Tuning a nanobody against a bacterial cupin

A surface that mixes opposite charges with exposed hydrophobic side chains poses a double problem: a binder must cover the greasy parts while giving each polar group it buries a substitute for water. The site studied here, a stretch of strand and its neighbouring loops on a bacterial Cupin 2 conserved barrel domain-containing protein, was such a surface. All structures and binding effects described here were computed, and none was measured.

Target sequence: MIEQIYELSTRDEKVIEKIIQDENIHYNHMILRKNDDLPEHYSNSTVYMTVVRGMLSIGLNDQIVRQYDRGTLLKIPKNTKMNVKNLSDNVLELIVVKSPAPSK

Starting nanobody (VHH) sequence: QLQLVESGGGLVQPGGSLRLSCEASGFTSSIYISGWYRQAPGKQRELVAFRSPGGWVRYADSVKGRFTISRDNAKNTVYLQMNSLRPEDTAIYYCATRVPSPGDPLILTEYWGKGTPVTVSS

Structure prediction before any mutation:
């Protein structure tokens, strides 16, 4: 079989899954409940963040916190300070891809 | 060129009501005004109400049950009905939209209005 098959979590609990970490990309799947957040950090590659469901609340560098609904794709440059939260009552589900694969 | 103009702000007593309007003007394409934000003195701008193109609505916890976002597609206008106003609602209120960029329709450009001040005071 040529394809490799991965299964993403379908539970509505906080989860951060590193689905693919190869030489080309890091592919992450995240599920955040109300008031869940991610640790503040600086992006170490270009980040491609897709809102699969729910509403993303995100602060990038010194910008105001913005809201993004499902069906939104954000392209975030390398070396951006990132603050991600779910301030909504509904579950937030994200696909987060980093490319090129960040060095360790 | 797209412009967003907020109106309807002013001075009101606690418990009063105001209706804010956000009118979009410029070259015609479907304009989806994404929401209302506010900024109190010394604070960062924060979400008040958000309406997605898919019809999903989000209110800040501090305004739930008191504020209502609505839309008049014929006039490219979005409203914020603010009831049971409190001194804590004192701020400059801004509307915002995201529209396709001229060079690439898949890239969105964000536009803000200039703001309309709201003061809730005795």
């Amino acid at each position: 079989m040529i394809e490799q098959i991965y299964e993403l979590s379908t539970r509505d609990e906080k989860v951060i899954e590193k689905i693919i970490q190869d030489e080309n990309i890091h592919y992450n799947h995240m599920i955040l409940r109300k008031n869940d957040d991610l640790p503040e950090h600086y992006s170490n590659s270009t980040v491609y963040m897709t809102v699969v469901r729910g509403m993303l609340s995100i602060g990038l560098n010194d910008q105001i916190v913005r809201q993004y609904d499902r069906g939104t794709l954000l392209k975030i440059p390398k070396n951006t300070k990132m603050n991600v939260k779910n301030l909504s009552d509904n579950v937030l589900e994200l696909i987060v891809v980093k490319s090129p694969a960040p060095s360790k | 060129q797209l412009q967003l103009v907020e109106s309807g702000g002013g001075l009101v007593q606690p418990g009063g009501s105001l209706r804010l309007s956000c009118e979009a003007s410029g070259f015609t394409s479907s304009i989806y005004i994404s929401g209302w934000y506010r900024q109190a003195p010394g604070k960062q701008r924060e979400l008040v109400a958000f309406r997605s193109p898919g019809g999903w609505v989000r209110y800040a916890d501090s305004v739930k049950g008191r504020f209502t976002i609505s839309r008049d597609n014929a006039k490219n206008t979005v409203y914020l009905q603010m009831n049971s106003l409190r001194p804590e609602d004192t701020a400059i209120y801004y509307c915002a939209t995201r529209v396709p960029s001229p060079g690439d329709p898949l890239i969105l450009t964000e536009y803000w209005g200039k703001g309309t001040p709201v003061t809730v005071s005795s």

Residues were numbered sequentially along each chain, without an antibody numbering scheme. In the starting model, the binder's CDR2 lay against target Met55, Asp69 and Leu87, while CDR3 met the target strand from Arg66 to Tyr68. Each round made one binder mutation in the template, meaning the best design so far.

Round 1 introduced p.Pro53Lys in CDR2, and the variant was predicted to bind more tightly than the starting template. The proline had made no lasting contact, whereas the lysine just grazed target Asp69. A positive charge near that carboxylate may have helped, as may freeing the backbone from proline's ring. The variant became the template.

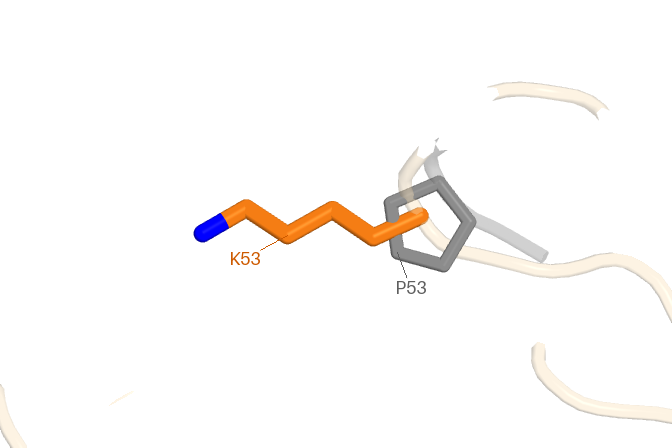
The p.Pro53Lys site, with the old side chain in gray and the new in orange; target residues, blue in other close-ups, were too distant to draw. These views use one predicted model apiece and draw its polar contacts as dashes; the discussion ignores those that don't recur across predictions.

Round 2 set p.Glu110Arg, in CDR3, against the template, and its computed binding was far inferior. The glutamate had rested against target Arg66 in a salt bridge, and the variant could not be placed reliably on the target. Reversing the charge probably turned an attraction into a repulsion. The template was kept.

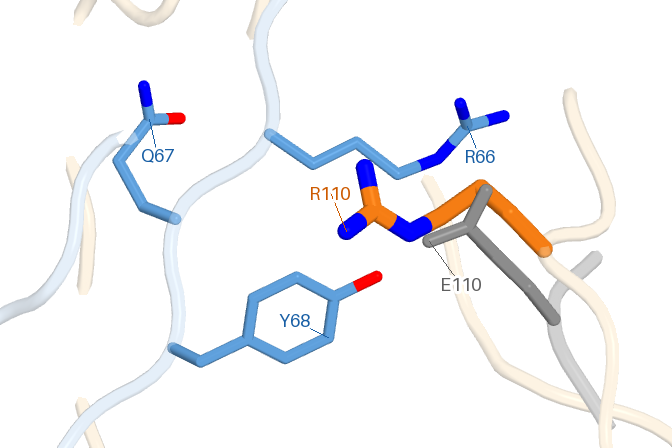
The p.Glu110Arg variant laid onto the template's pose, with target Arg66, Gln67 and Tyr68.

Round 3 tested p.Arg98Ala, also in CDR3, and the modelled outcome was a much looser binder. The arginine had hydrogen-bonded to the backbone of target Gln67 and leaned on target Tyr68, despite lying near the like charge of target Arg66. Alanine's methyl group could supply neither the reach nor the hydrogen bond, which may explain why no dependable binding arrangement emerged. Arginine stayed.

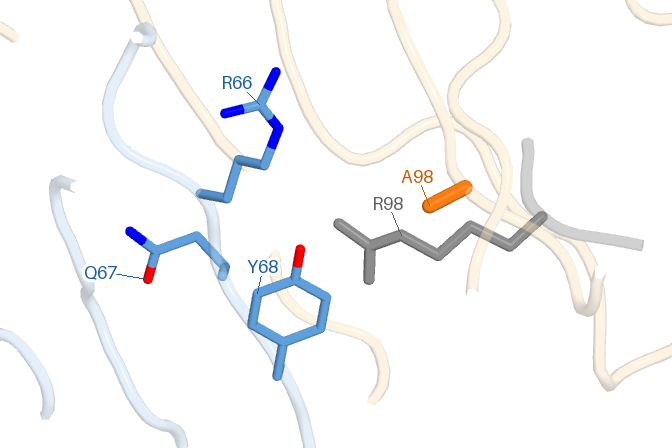
The p.Arg98Ala site, with target Arg66, Gln67 and Tyr68.

In round 4, predicted affinity for p.Arg98Ser was severely compromised. The binder's position became uncertain, and the mutation was dropped. Serine can donate a hydrogen bond, but it was presumably too short to reach the target's Gln67 backbone or cover its Tyr68 as arginine had.

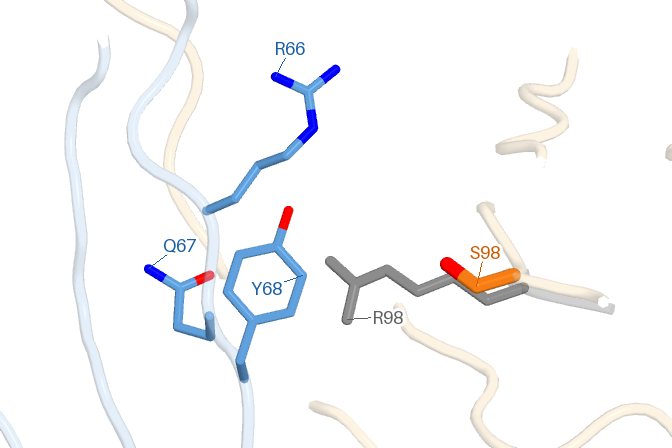
The p.Arg98Ser variant laid onto the template's pose, with target Arg66, Gln67 and Tyr68.

For the binder carrying p.Ser52Lys in round 5, modelled association was strongly disfavored relative to the template. This CDR2 serine had sat against target Asp69 and hydrogen-bonded to it, while the lysine variant found no convincing fit. Lysine complements aspartate in charge, but its long chain may have crowded a space suited to a small hydroxyl. Serine was retained.

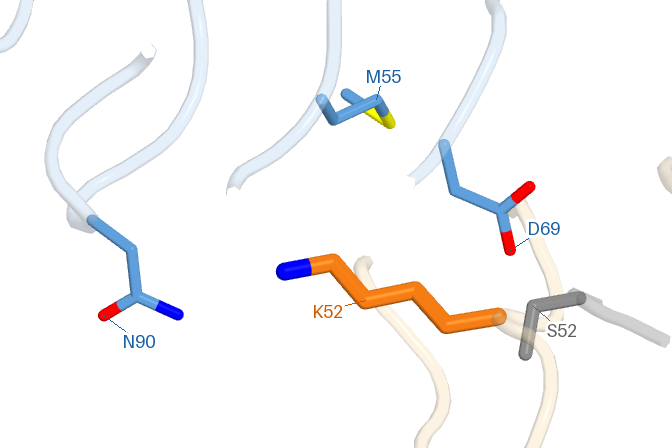
The p.Ser52Lys site, with target Met55, Asp69 and Asn90.

In round 6, p.Glu110Trp was predicted to make the nanobody a far poorer binder than the template. An indole ring can stack against arginine, but it apparently could not replace the salt bridge to target Arg66. The complex was left poorly defined, and the template stood.

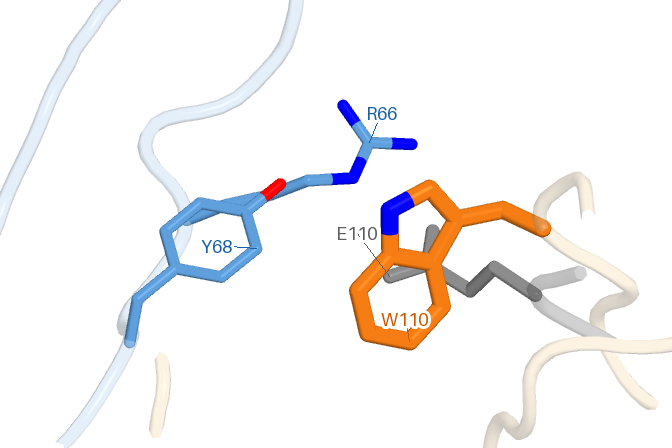
The p.Glu110Trp variant laid onto the template's pose, with target Arg66 and Tyr68.

The p.Glu110Asp variant of round 7 was predicted to bind much less tightly than the template. Aspartate preserved both the packing and the salt bridge with target Arg66, so the contacts did not explain the loss. Being a methylene shorter, it may have held that pairing only in a less favorable geometry. Glutamate stayed.

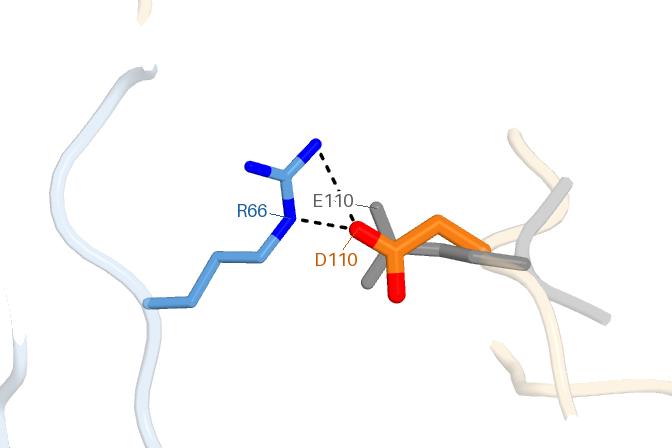
The p.Glu110Asp site, with target Arg66.

Round 8 compared p.Glu110Tyr with the template, and computed binding was far inferior. Tyrosine offered a ring and a hydroxyl but no negative charge for target Arg66, a plausible reason why the variant had no trustworthy placement. It was set aside.

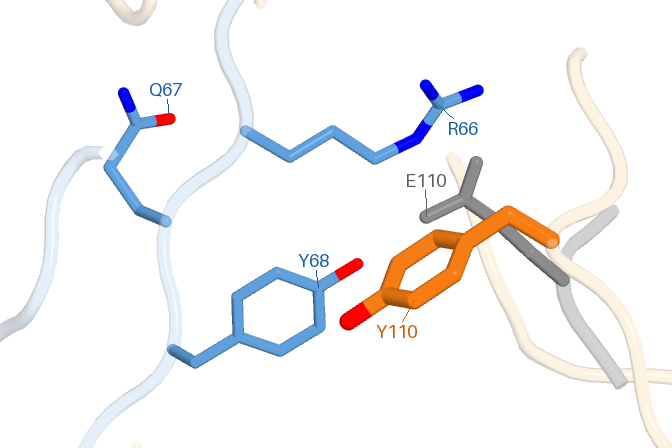
The p.Glu110Tyr variant laid onto the template's pose, with target Arg66, Gln67 and Tyr68.

Round 9 tested p.Phe50Ile in CDR2, and the modelled outcome was a looser binder. In the template, the phenylalanine touched target Met55 and Gln67, whereas isoleucine reached only Met55. Both side chains are hydrophobic, so the broad, flat ring probably spanned this surface better than a short, branched chain could. Phenylalanine was kept.

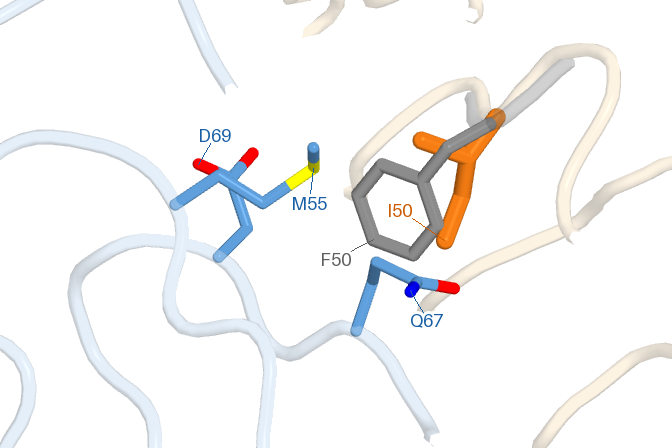
The p.Phe50Ile site, with target Met55, Gln67 and Asp69.

In round 10, predicted affinity for p.Arg98Met fell sharply. Methionine has much of arginine's length and would avoid repelling target Arg66, but its side chain cannot donate a hydrogen bond to the target's Gln67 backbone. No reliable complex emerged, suggesting that a long chain alone was insufficient. The template was unchanged.

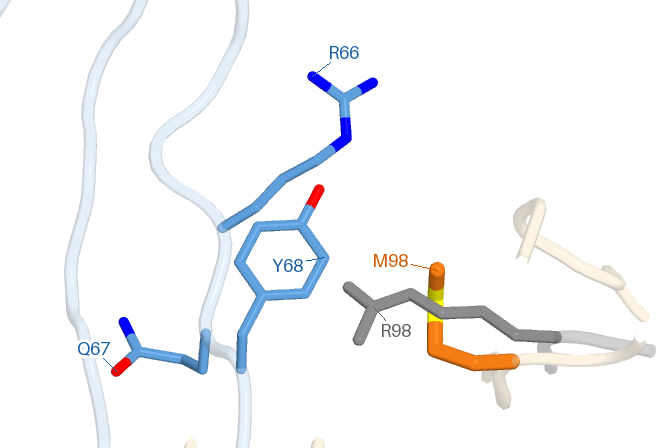
The p.Arg98Met site, with target Arg66, Gln67 and Tyr68.

With p.Arg98Ile in round 11, computed association was heavily disfavored relative to the template. The binding orientation was unresolved, and the mutation was discarded. Branched and nonpolar, isoleucine seemed ill suited to reproduce arginine's reach along target Tyr68 or its bond to the strand backbone.

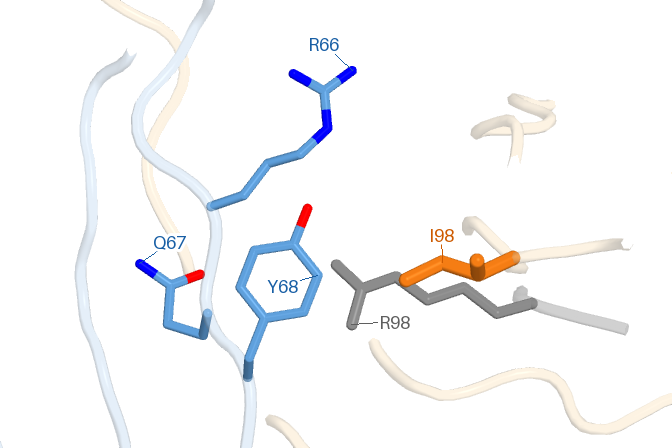
The p.Arg98Ile variant laid onto the template's pose, with target Arg66, Gln67 and Tyr68.

In round 12, p.Arg98Lys was predicted to leave a far poorer binder than the template. Lysine conserved the positive charge, yet it too gave no credible placement. With the other substitutions here, this suggested that the contacts with target Gln67 and Tyr68 depended on arginine's flat, hydrogen-bonding guanidinium group. Arginine remained.

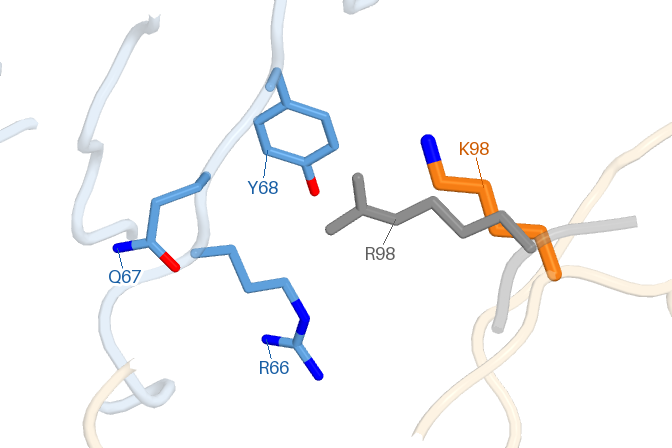
The p.Arg98Lys variant laid onto the template's pose, with target Arg66, Gln67 and Tyr68.

Round 13 introduced p.Glu110Thr, and the variant was computed to bind far less tightly than the template. Short, neutral threonine could not form a salt bridge with target Arg66, and the binder's position was again doubtful. Glutamate was kept, apparently the only residue tried here with both the charge and the length required.

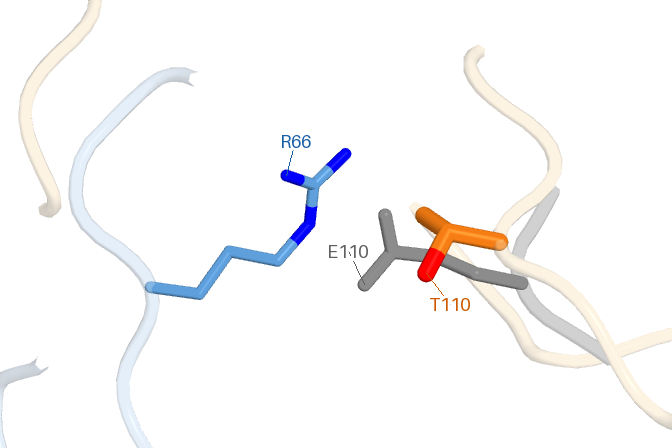
The p.Glu110Thr variant laid onto the template's pose, with target Arg66.

Round 14 set p.Arg58Tyr, in CDR2, against the template, and its predicted binding was superior. The arginine, though bonded to the backbone of target Leu87 in the starting model, touched only target Met55 in the template. Tyrosine lay against target Met55, Leu87 and Ser88, so its ring probably fitted these loops more fully. Elsewhere, binder Leu47 and Trp56 gained contact with target Met55, while binder Ser52 lost its packing against target Asp69. This variant, which also carried Lys53, became the template.

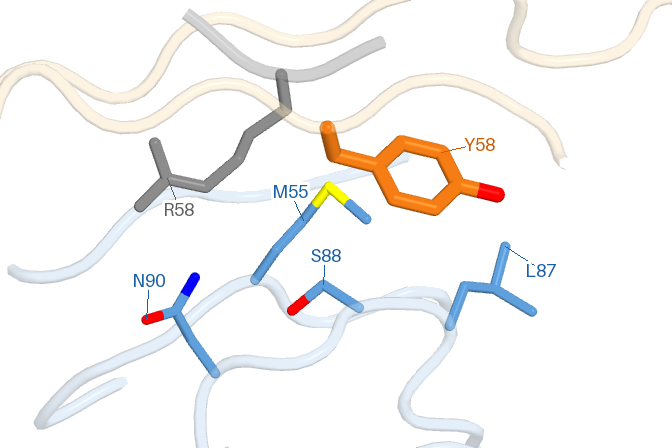
The p.Arg58Tyr site, with target Met55, Leu87, Ser88 and Asn90.

In round 15, predicted affinity for p.Trp56Thr, in CDR2, was essentially unaltered. The tryptophan had covered target Gly54, Met55, Ser88 and Asn90, whereas threonine made no persistent contact. Binder Tyr58 also lost touch with target Leu87, and binder Asp61 came near the like charge of target Asp89. New packing of binder Phe50 against target Tyr68, and of binder Ser52 against target Asp69, may have compensated, or the indole may have contributed less than its size implied. The template kept tryptophan.

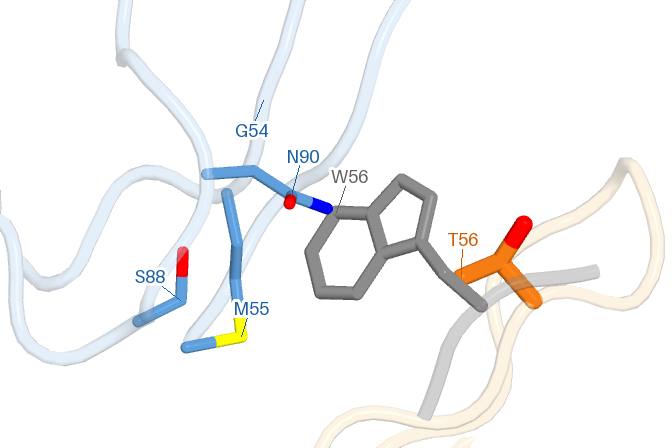
The p.Trp56Thr site, with target Gly54, Met55, Ser88 and Asn90.

For the binder carrying p.Gly54Asp in round 16, modelled association was favored over the template. This CDR2 glycine had only brushed target Arg70, while aspartate settled against it and formed a salt bridge. The gain probably came from giving that positive side chain a complementary partner. The mutation was carried forward.

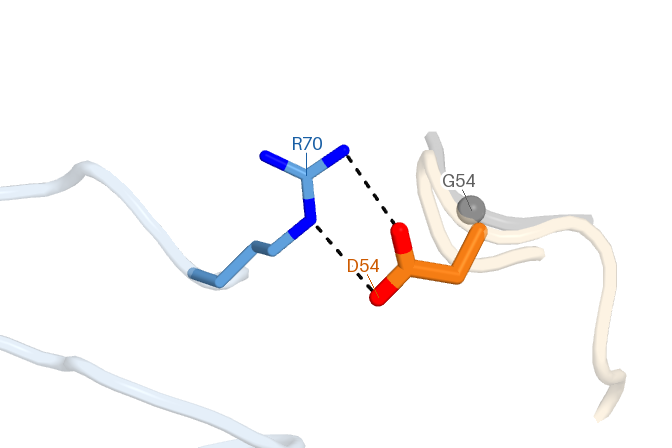
The p.Gly54Asp site, with target Arg70.

The best design overall was p.Pro53Lys + p.Gly54Asp + p.Arg58Tyr. It was predicted to bind far better than the start, and its interface was modelled with confidence.

Final sequence: QLQLVESGGGLVQPGGSLRLSCEASGFTSSIYISGWYRQAPGKQRELVAFRSKDGWVYYADSVKGRFTISRDNAKNTVYLQMNSLRPEDTAIYYCATRVPSPGDPLILTEYWGKGTPVTVSS

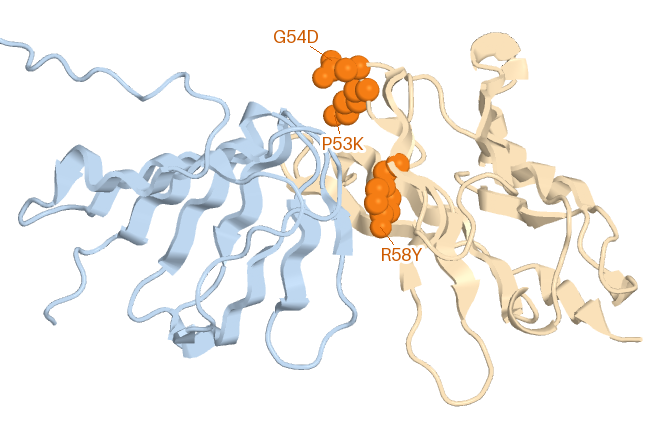
The whole final complex, with the target in pale blue, the binder in pale orange and the side chains that differ from the start as orange spheres.

Along the target's strand, the predictions favored binder Arg98, to bond with the Gln67 backbone and lie against Tyr68, and binder Glu110, to pair with Arg66. Around target Met55 they favored aromatic rings at binder positions 50 and 58, while position 56 accepted threonine in place of tryptophan. At the charged loop they favored binder Lys53 beside target Asp69, which it engaged through packing and a backbone hydrogen bond in the final model, and binder Asp54 against target Arg70. The binder's framework completed the surface, with Tyr37 and Leu47 at target Gln67 and Arg45 and Trp112 at target Ile64, although these positions were never varied.

The predictions argued against lysine in place of the small binder Ser52, against trading the Phe50 ring for isoleucine, and against every replacement tried for Arg98 or Glu110, even those that conserved charge. On this target, a suitable charge appeared to help only when the side chain also had the length and shape to position it.